The starting design is a 65-residue minibinder whose two helices and short tail lie against the quinol monooxygenase YgiN from Allokutzneria.

Target: MILEVAEILVQPGEEEEFEAAYRVAVTHLLGSAGCHSARLTRGVENPSRFVLFVEWESVQAHTEGFRNSPAFTRWREGIGRFLVGTPRVEHFVPAGE

Starting design: SMAEIQRLGLELNALYRQKHAVEKKMERQGLGNPELIAELARLEREIAVVFTKLTALEKAAGVGF

This is the structural model for those sequences.
């Protein structure tokens, strides 16, 4: 199991609309081969900063499978208008409790 | 370069915003307005170009969604 952690900065004042758009767009992510779960979180200190947690079967399921698929195009179309800059994305393995 | 990735990312996000605005106009005015159809087609072509460039650069740099 690989955990993708994506930091997403959203235009201030559009956070609730982004959340609604995410609920639709996430179906493309969850439908991708090797995607096991997705959880969107919203910053308490900065409500315009979101962190998306995605469980993947492998890094390649995300970076090669999903990113090379029509699902990635649909995902980006669903949320793209809200983004400030490029999301910061990293991958983690479980290391303990 | 990371500067080019940032610039293309901003451009892509702006194009998606423009596309969304046209789609909202089409909902209000009906789907048959030829000027809005043409504008949507233009935006979709521009989006495809920027999306392809950006995703290739992101893949090479190991960054982005």
């Amino acid at each position: 199991m690989i955990l993708e952690v994506a930091e997403i900065l959203v235009q201030p004042g559009e956070e609730e609309e982004f959340e609604a758009a995410y609920r639709v767009a996430v179906t493309h992510l969850l439908g991708s081969a090797g995607c096991h779960s997705a959880r969107l979180t919203r910053g308490v200190e900065n409500p315009s900063r979101f962190v998306l947690f995605v469980e993947w079967e492998s890094v390649q399921a995300h970076t090669e499978g999903f990113r090379n698929s029509p699902a990635f195009t649909r995902w980006r179309e669903g949320i793209g208008r809200f983004l400030v800059g490029t999301p910061r994305v990293e991958h983690f393995v479980p290391a303990g409790e | 370069s990371m500067a080019e990735i940032q610039r293309l990312g901003l451009e892509l996000n702006a194009l998606y915003r423009q596309k969304h605005a046209v789609e909202k106009k089409m909902e209000r005015q009906g789907l048959g307005n030829p000027e809005l159809i043409a504008e949507l087609a233009r935006l979709e072509r521009e989006i495809a170009v920027v999306f392809t460039k950006l995703t290739a650069l992101e893949k090479a740099a190991g960054v982005g969604f």

The binder's first helix follows the target from Arg76 to Leu83, and its second covers target Phe72 and reaches Arg67. In the tail, binder Phe65 settles among target Ile8, Phe72, Trp75, Ile79 and Pro87. All structures and binding effects here come from calculation, not experiment. Each mutant changes the binder and is compared with the parent, the best design so far.

What does Gly9Ala/Tyr16Trp do? Predicted binding is essentially unchanged, so the parent stays. Ala9 gains contact with target Gly85 and Thr86, and Trp16 covers the same stretch as tyrosine did. Binder Lys19, however, loses its salt bridge to target Glu77, so gains and losses may cancel.

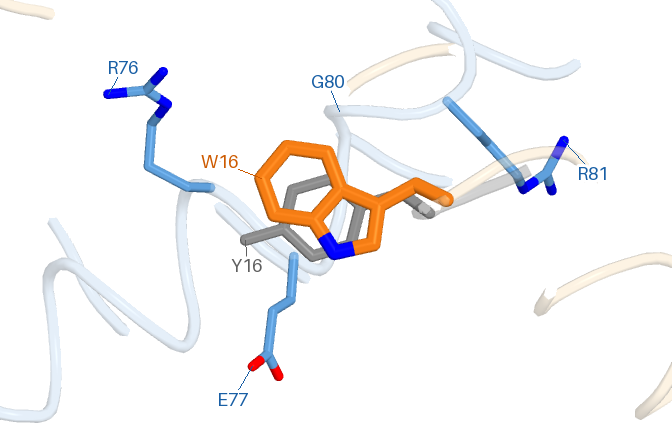
Tyr16Trp beside target Arg76, Glu77, Gly80 and Arg81, with the old side chain gray, the new one orange and the target blue. Here and below, any dashes link polar atoms that lie close in one sampled model; the text counts only contacts that most of the models share.

How does Ile5Asp/Thr55Glu fare? The predicted effect is negative. Glu55 keeps threonine's contact with target Phe72 and adds a salt bridge to Arg67, while position 5 only grazes target Thr86 either way. These contacts do not explain the decline, though aspartate is generally a poor helix former.

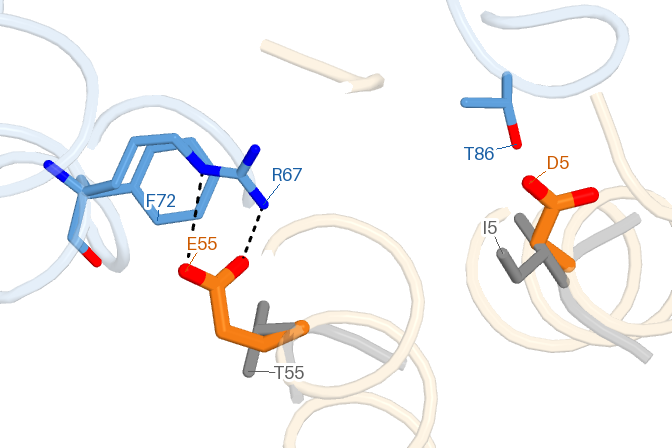
Ile5Asp/Thr55Glu with target Arg67, Phe72 and Thr86.

What follows from Glu58Arg/Gly64Ala? Predicted binding is sharply reduced, and the mutant cannot be placed reliably. Glu58 pairs with target Arg67 in the parent, so arginine would bring like charges together. Alanine may also restrict the tail near target Pro87.

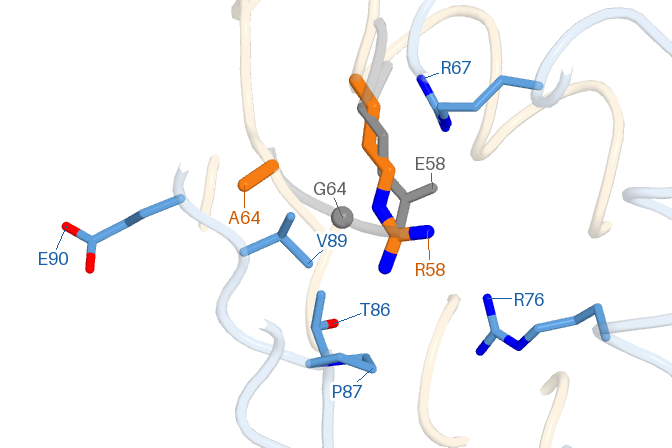
Glu58Arg/Gly64Ala laid onto the parent's pose, near target Arg67, Arg76 and Pro87.

And Arg17Asn/Leu54Thr? This pair is expected to hurt badly, and no dependable pose emerges. The parent's Arg17 forms a salt bridge with target Glu14 and a hydrogen bond to the Arg81 backbone, whereas Leu54 merely brushes Arg76. Short, neutral asparagine is therefore the likelier cause.

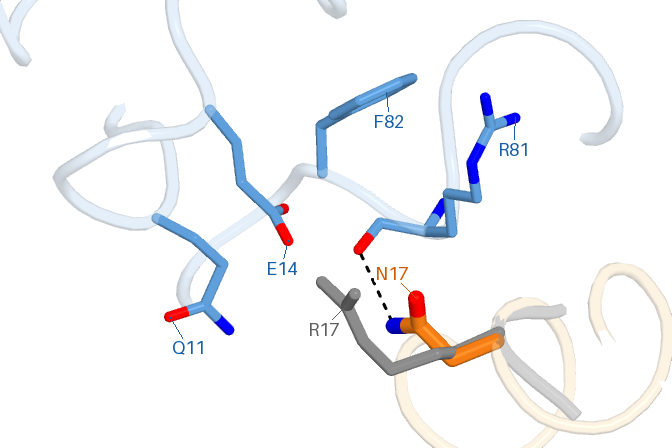
Arg17Asn with target Gln11, Glu14, Arg81 and Phe82.

What comes of Asn13Ser/His20Tyr? Predicted binding is improved, and this mutant becomes the parent. Asn13 hydrogen-bonds to target Arg76 and the Leu83 backbone; the smaller serine bonds to the backbones of Gly80 and Leu83, perhaps seating the helix more snugly. Tyr20 lies against target Arg81, as histidine did, with a broader ring. Either mutation could be responsible.

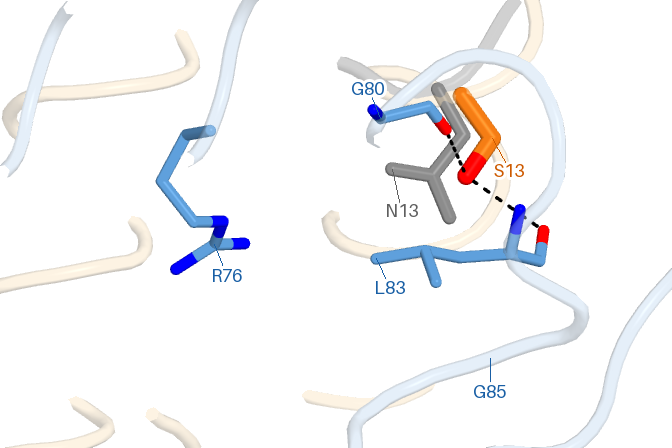
Asn13Ser with target Arg76, Gly80, Leu83 and Gly85.

What does Gly9Ala/Tyr16Trp do in this background? The predicted effect is positive, and both mutations are carried forward into a new parent. Alanine's methyl group meets target Gly85 and Thr86, where glycine makes no lasting contact, and tryptophan spreads a larger ring over Arg76, Glu77, Gly80 and Arg81. The same pair was neutral earlier, so its value appears to depend on Ser13, Tyr20 or both.

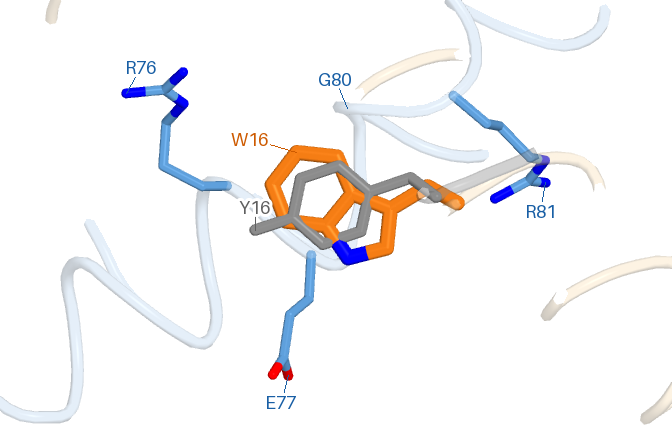
Tyr16Trp with target Arg76, Glu77, Gly80 and Arg81.

Where does Glu58Met/Phe65Tyr lead? Predicted binding is greatly reduced, with no trustworthy pose. In this parent, Glu58 pairs with target Arg76 and hydrogen-bonds to Thr86, roles that methionine cannot fill. Tyrosine may also push a hydroxyl into the largely nonpolar pocket that holds binder Phe65.

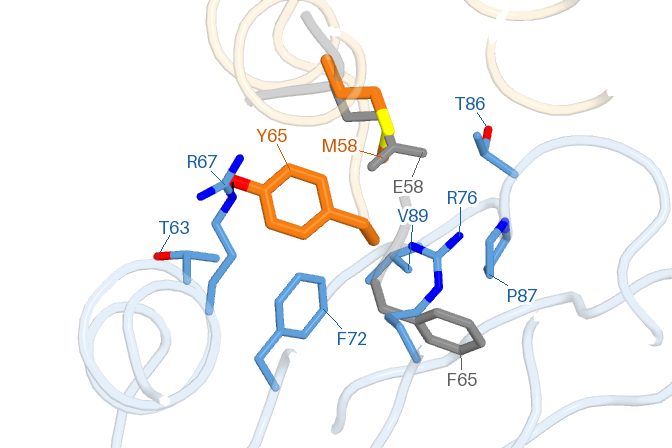
Glu58Met/Phe65Tyr with target Arg67, Phe72, Arg76, Thr86 and Pro87.

How about Leu10Tyr/Ser13Tyr? These mutations are expected to hurt considerably. Both tyrosines hydrogen-bond to the backbone of target Gly85, but serine's bonds to the Gly80, Arg81 and Leu83 backbones disappear. Binder Ile5 and Ala9 also lose their hold on the target, suggesting that the bulky rings prop the helix away.

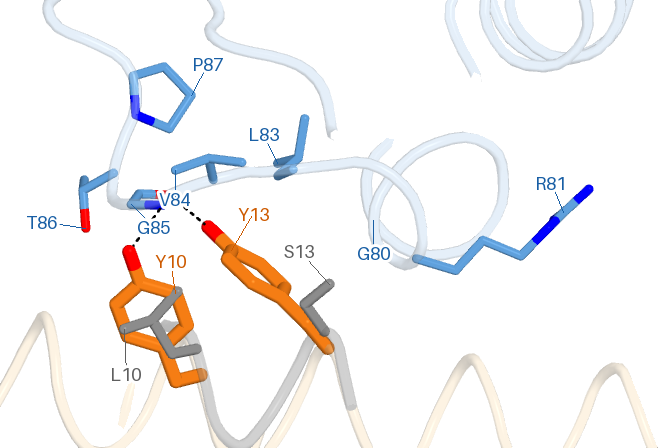
Leu10Tyr/Ser13Tyr with target Gly80, Arg81, Leu83, Val84 and Gly85.

What happens with Ser13Asp/Leu54Tyr? The predicted effect is strongly negative, and the binder's placement becomes uncertain. Serine's hydroxyl can donate a hydrogen bond to the target's backbone carbonyls around Gly80, whereas charged aspartate cannot and would probably be repelled. Tyr54 might also crowd target Arg76, which leucine scarcely reaches.

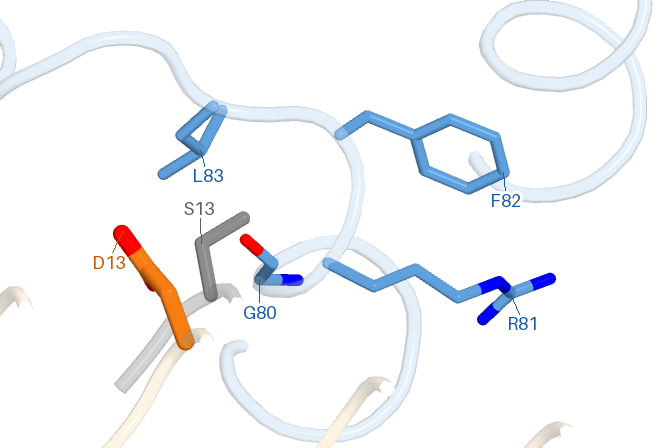
Ser13Asp with target Gly80, Arg81, Phe82 and Leu83.

What does Leu10Ile/Tyr20Ser change? Predicted binding is reduced. Isoleucine gives up leucine's contact with target Val84, and serine hardly reaches Arg81, where the tyrosine ring rested. Both losses plausibly contribute.

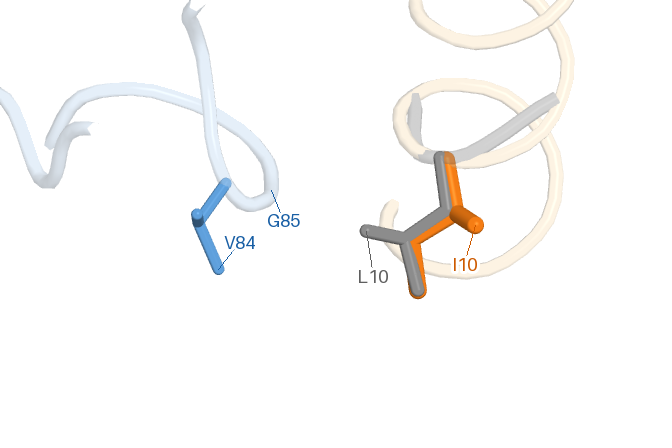
Leu10Ile with target Val84 and Gly85.

How does Val63Leu/Phe65Met compare? Predicted binding is about the same, and the parent is kept. Flexible, nonpolar methionine retains the contacts with target Ile8, Trp75, Ile79 and Pro87, though not Ala6 or Arg76. Leu63 reaches target Thr86 and Arg88, which valine does not properly engage, and this may compensate.

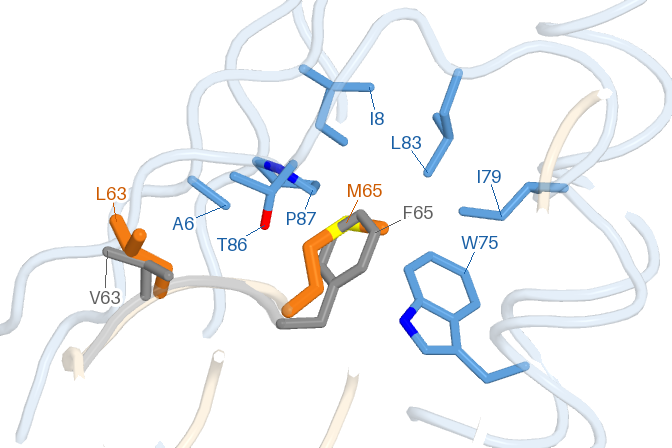
Val63Leu/Phe65Met with target Ile8, Trp75, Ile79, Thr86 and Pro87.

And Phe51Val/Phe65Arg? Here predicted binding is severely reduced. Valine loses the ring's contacts with target Phe72, Thr73 and Arg76. Arg65 finds a salt bridge with target Glu4 but abandons Ile8, Trp75 and Ile79, apparently a poor trade for so much nonpolar contact.

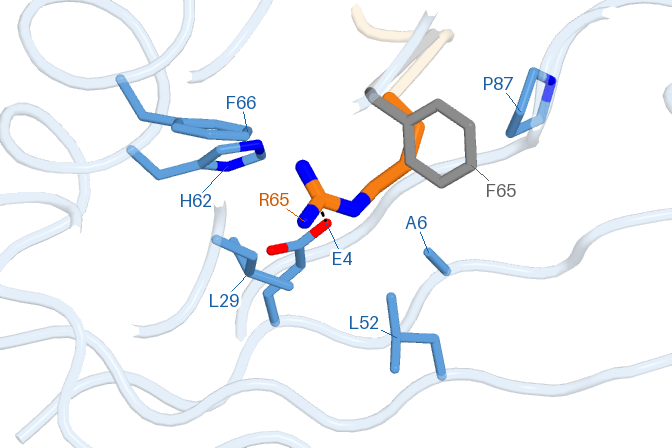
Phe65Arg with target Glu4, Ala6, His62 and Pro87.

What results from Met2Thr/Ala9Gln? The pair is expected to hurt. Position 2 has little contact to lose. Gln9 stays against target Gly85 and Thr86 and adds a hydrogen bond to Arg76, but binder Phe51 and Thr55 slip off target Phe72. The longer side chain may shift the whole binder.

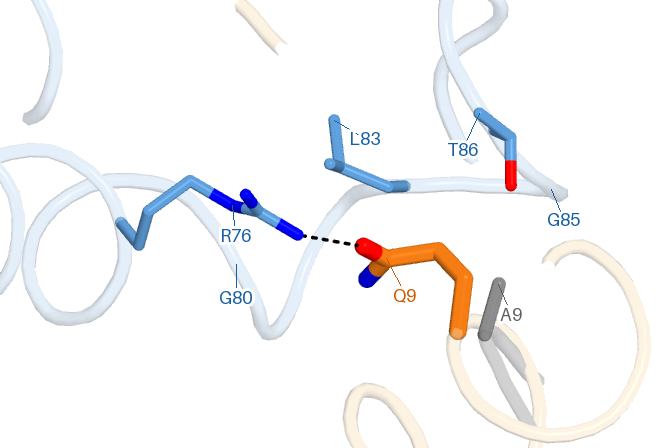
Ala9Gln with target Arg76, Gly85 and Thr86.

What is the effect of Thr55Glu/Lys59Ser? Predicted binding is practically unchanged, so neither mutation is kept. Glu55 again pairs with target Arg67 while staying against Phe72, but binder Glu58 loses its bridge to Arg76, which may offset the gain. Position 59 is peripheral either way. This hints that Ile5Asp caused the earlier decline, although the parents differ.

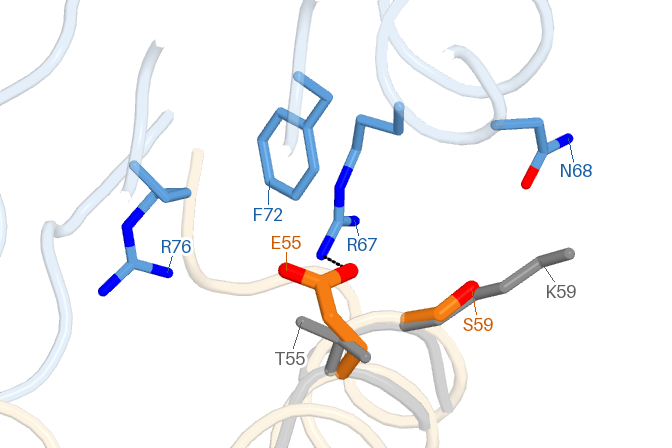
Thr55Glu/Lys59Ser with target Arg67, Asn68, Phe72 and Arg76.

How does Ala9Thr/Trp16Asp turn out? The predicted effect is heavily negative. Asp16 keeps target Gly80 and Arg81 but loses Arg76 and Glu77, and its charge may clash with that glutamate. Thr9 loses target Thr86, perhaps because its branched side chain fits less closely.

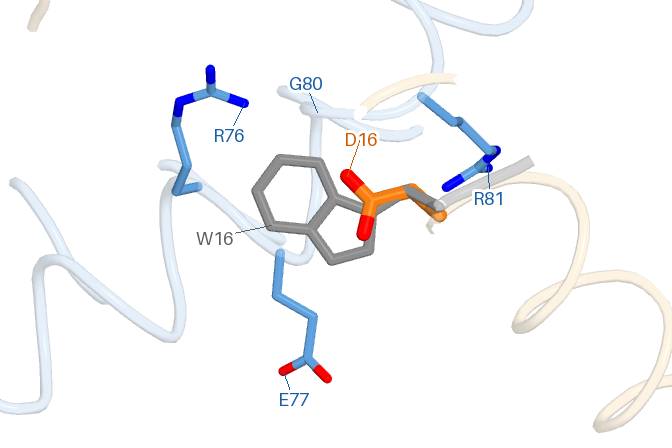
Trp16Asp with target Arg76, Glu77, Gly80 and Arg81.

What about Glu58Ala/Phe65Leu? Predicted binding is much reduced. Alanine forfeits the salt bridge to target Arg76 and the hydrogen bond to Thr86. Leu65 leaves the pocket for target Arg67 and Phe72, so a nonpolar side chain does not guarantee a fit. The two losses cannot be weighed separately.

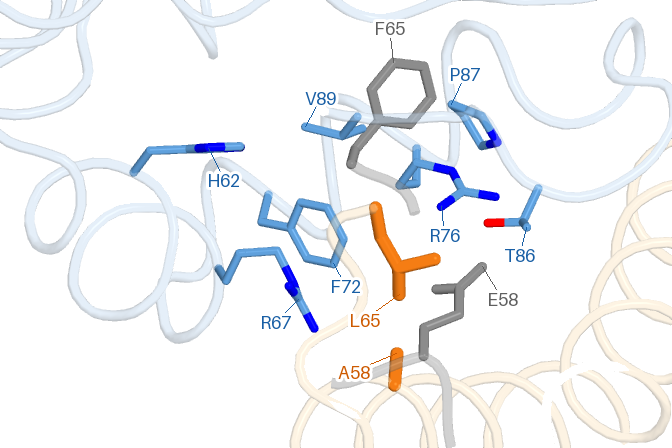
Glu58Ala/Phe65Leu with target Arg67, Phe72, Arg76, Thr86 and Pro87.

What does Ala9Ser/Leu10Phe bring? It is expected to hurt. Ser9 keeps alanine's contacts, and Phe10 adds target Gly85 to Val84. The cost may lie farther off, since binder Glu58 and Gly64 lose their hydrogen bonds to target Thr86 and Pro87, respectively.

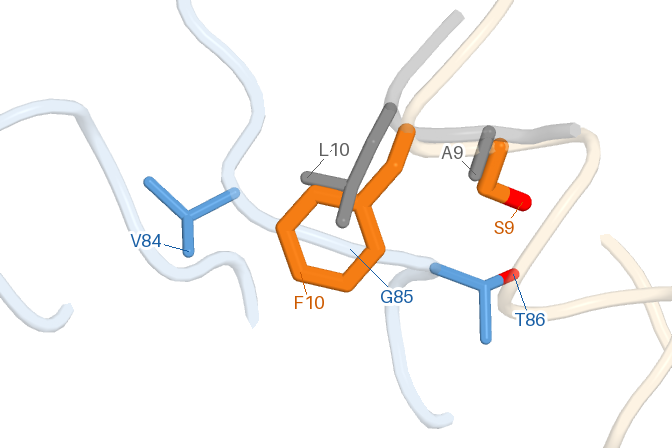
Ala9Ser/Leu10Phe with target Val84, Gly85 and Thr86.

How does Ala9Ser/Trp16Leu behave? The predicted effect is negative. Ser9 adds hydrogen bonds to the backbones of target Gly85 and Thr86, but Leu16 falls short of Arg76. The smaller covering surface may be responsible, though serine, also present in the previous mutant, cannot be cleared.

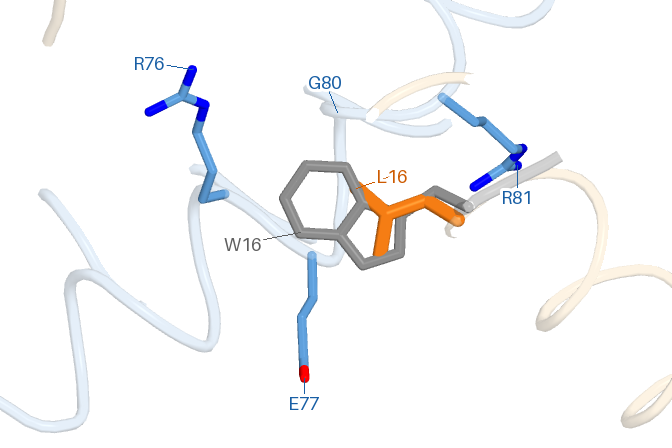
Trp16Leu with target Arg76, Glu77, Gly80 and Arg81.

What happens with Gln6Asn/Arg17Asp? Predicted binding is steeply reduced. Position 6 only skims target Gly85 and Thr86 before and after. Asp17 loses both the salt bridge to target Glu14 and the hydrogen bond to the Arg81 backbone. Together with the asparagine mutant, this points to a need for length and positive charge.

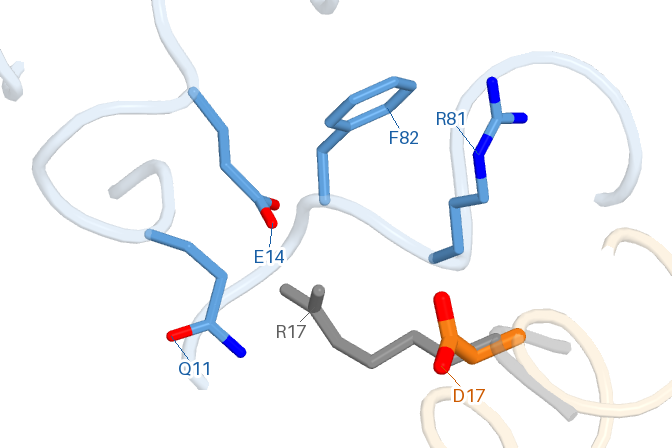
Arg17Asp with target Gln11, Glu14, Arg81 and Phe82.

The best design overall carries Gly9Ala/Asn13Ser/Tyr16Trp/His20Tyr. Its predicted binding is greatly improved over the start, and its interface is modelled with confidence.

Final design: SMAEIQRLALELSALWRQKYAVEKKMERQGLGNPELIAELARLEREIAVVFTKLTALEKAAGVGF

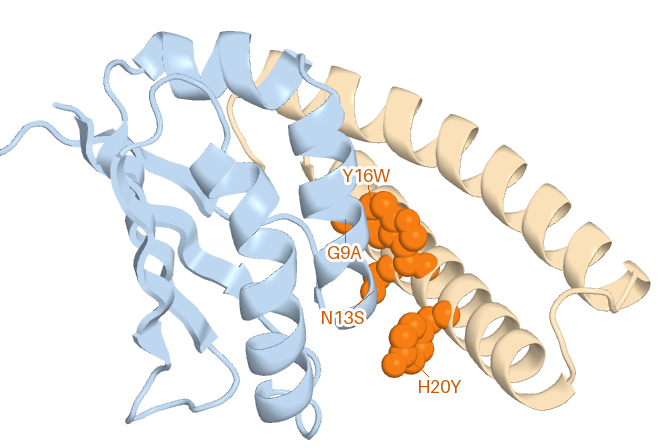
The whole final complex, with the target pale blue, the binder pale orange and the side chains that differ from the start as orange spheres.

The predictions favor a first helix that lies close to the target's Gly80 to Thr86 stretch, with a small alanine at binder position 9 and a small hydrogen-bond donor, serine, at 13. Around these, Leu10 meets target Val84, Trp16 covers the surface from Arg76 to Arg81, and Tyr20 rests against Arg81. Two charges appear to anchor the binder: Arg17 opposite target Glu14, and Glu58 opposite target Arg76.

They also favor the binder's Phe51 over target Phe72, and Phe65 in the pocket formed by target Ile8, Trp75, Ile79 and Pro87, where methionine is tolerated alongside Leu63. Because mutations were tested in pairs, individual preferences remain inferences. The changes to avoid appear to be bulk at binder positions 9 and 13, aspartate at 13, smaller side chains at 16, 20 and 51, loss of either anchoring charge, and polar groups or leucine at 65. In these models, an extra salt bridge or hydrogen bond does not make up for a disturbed fit.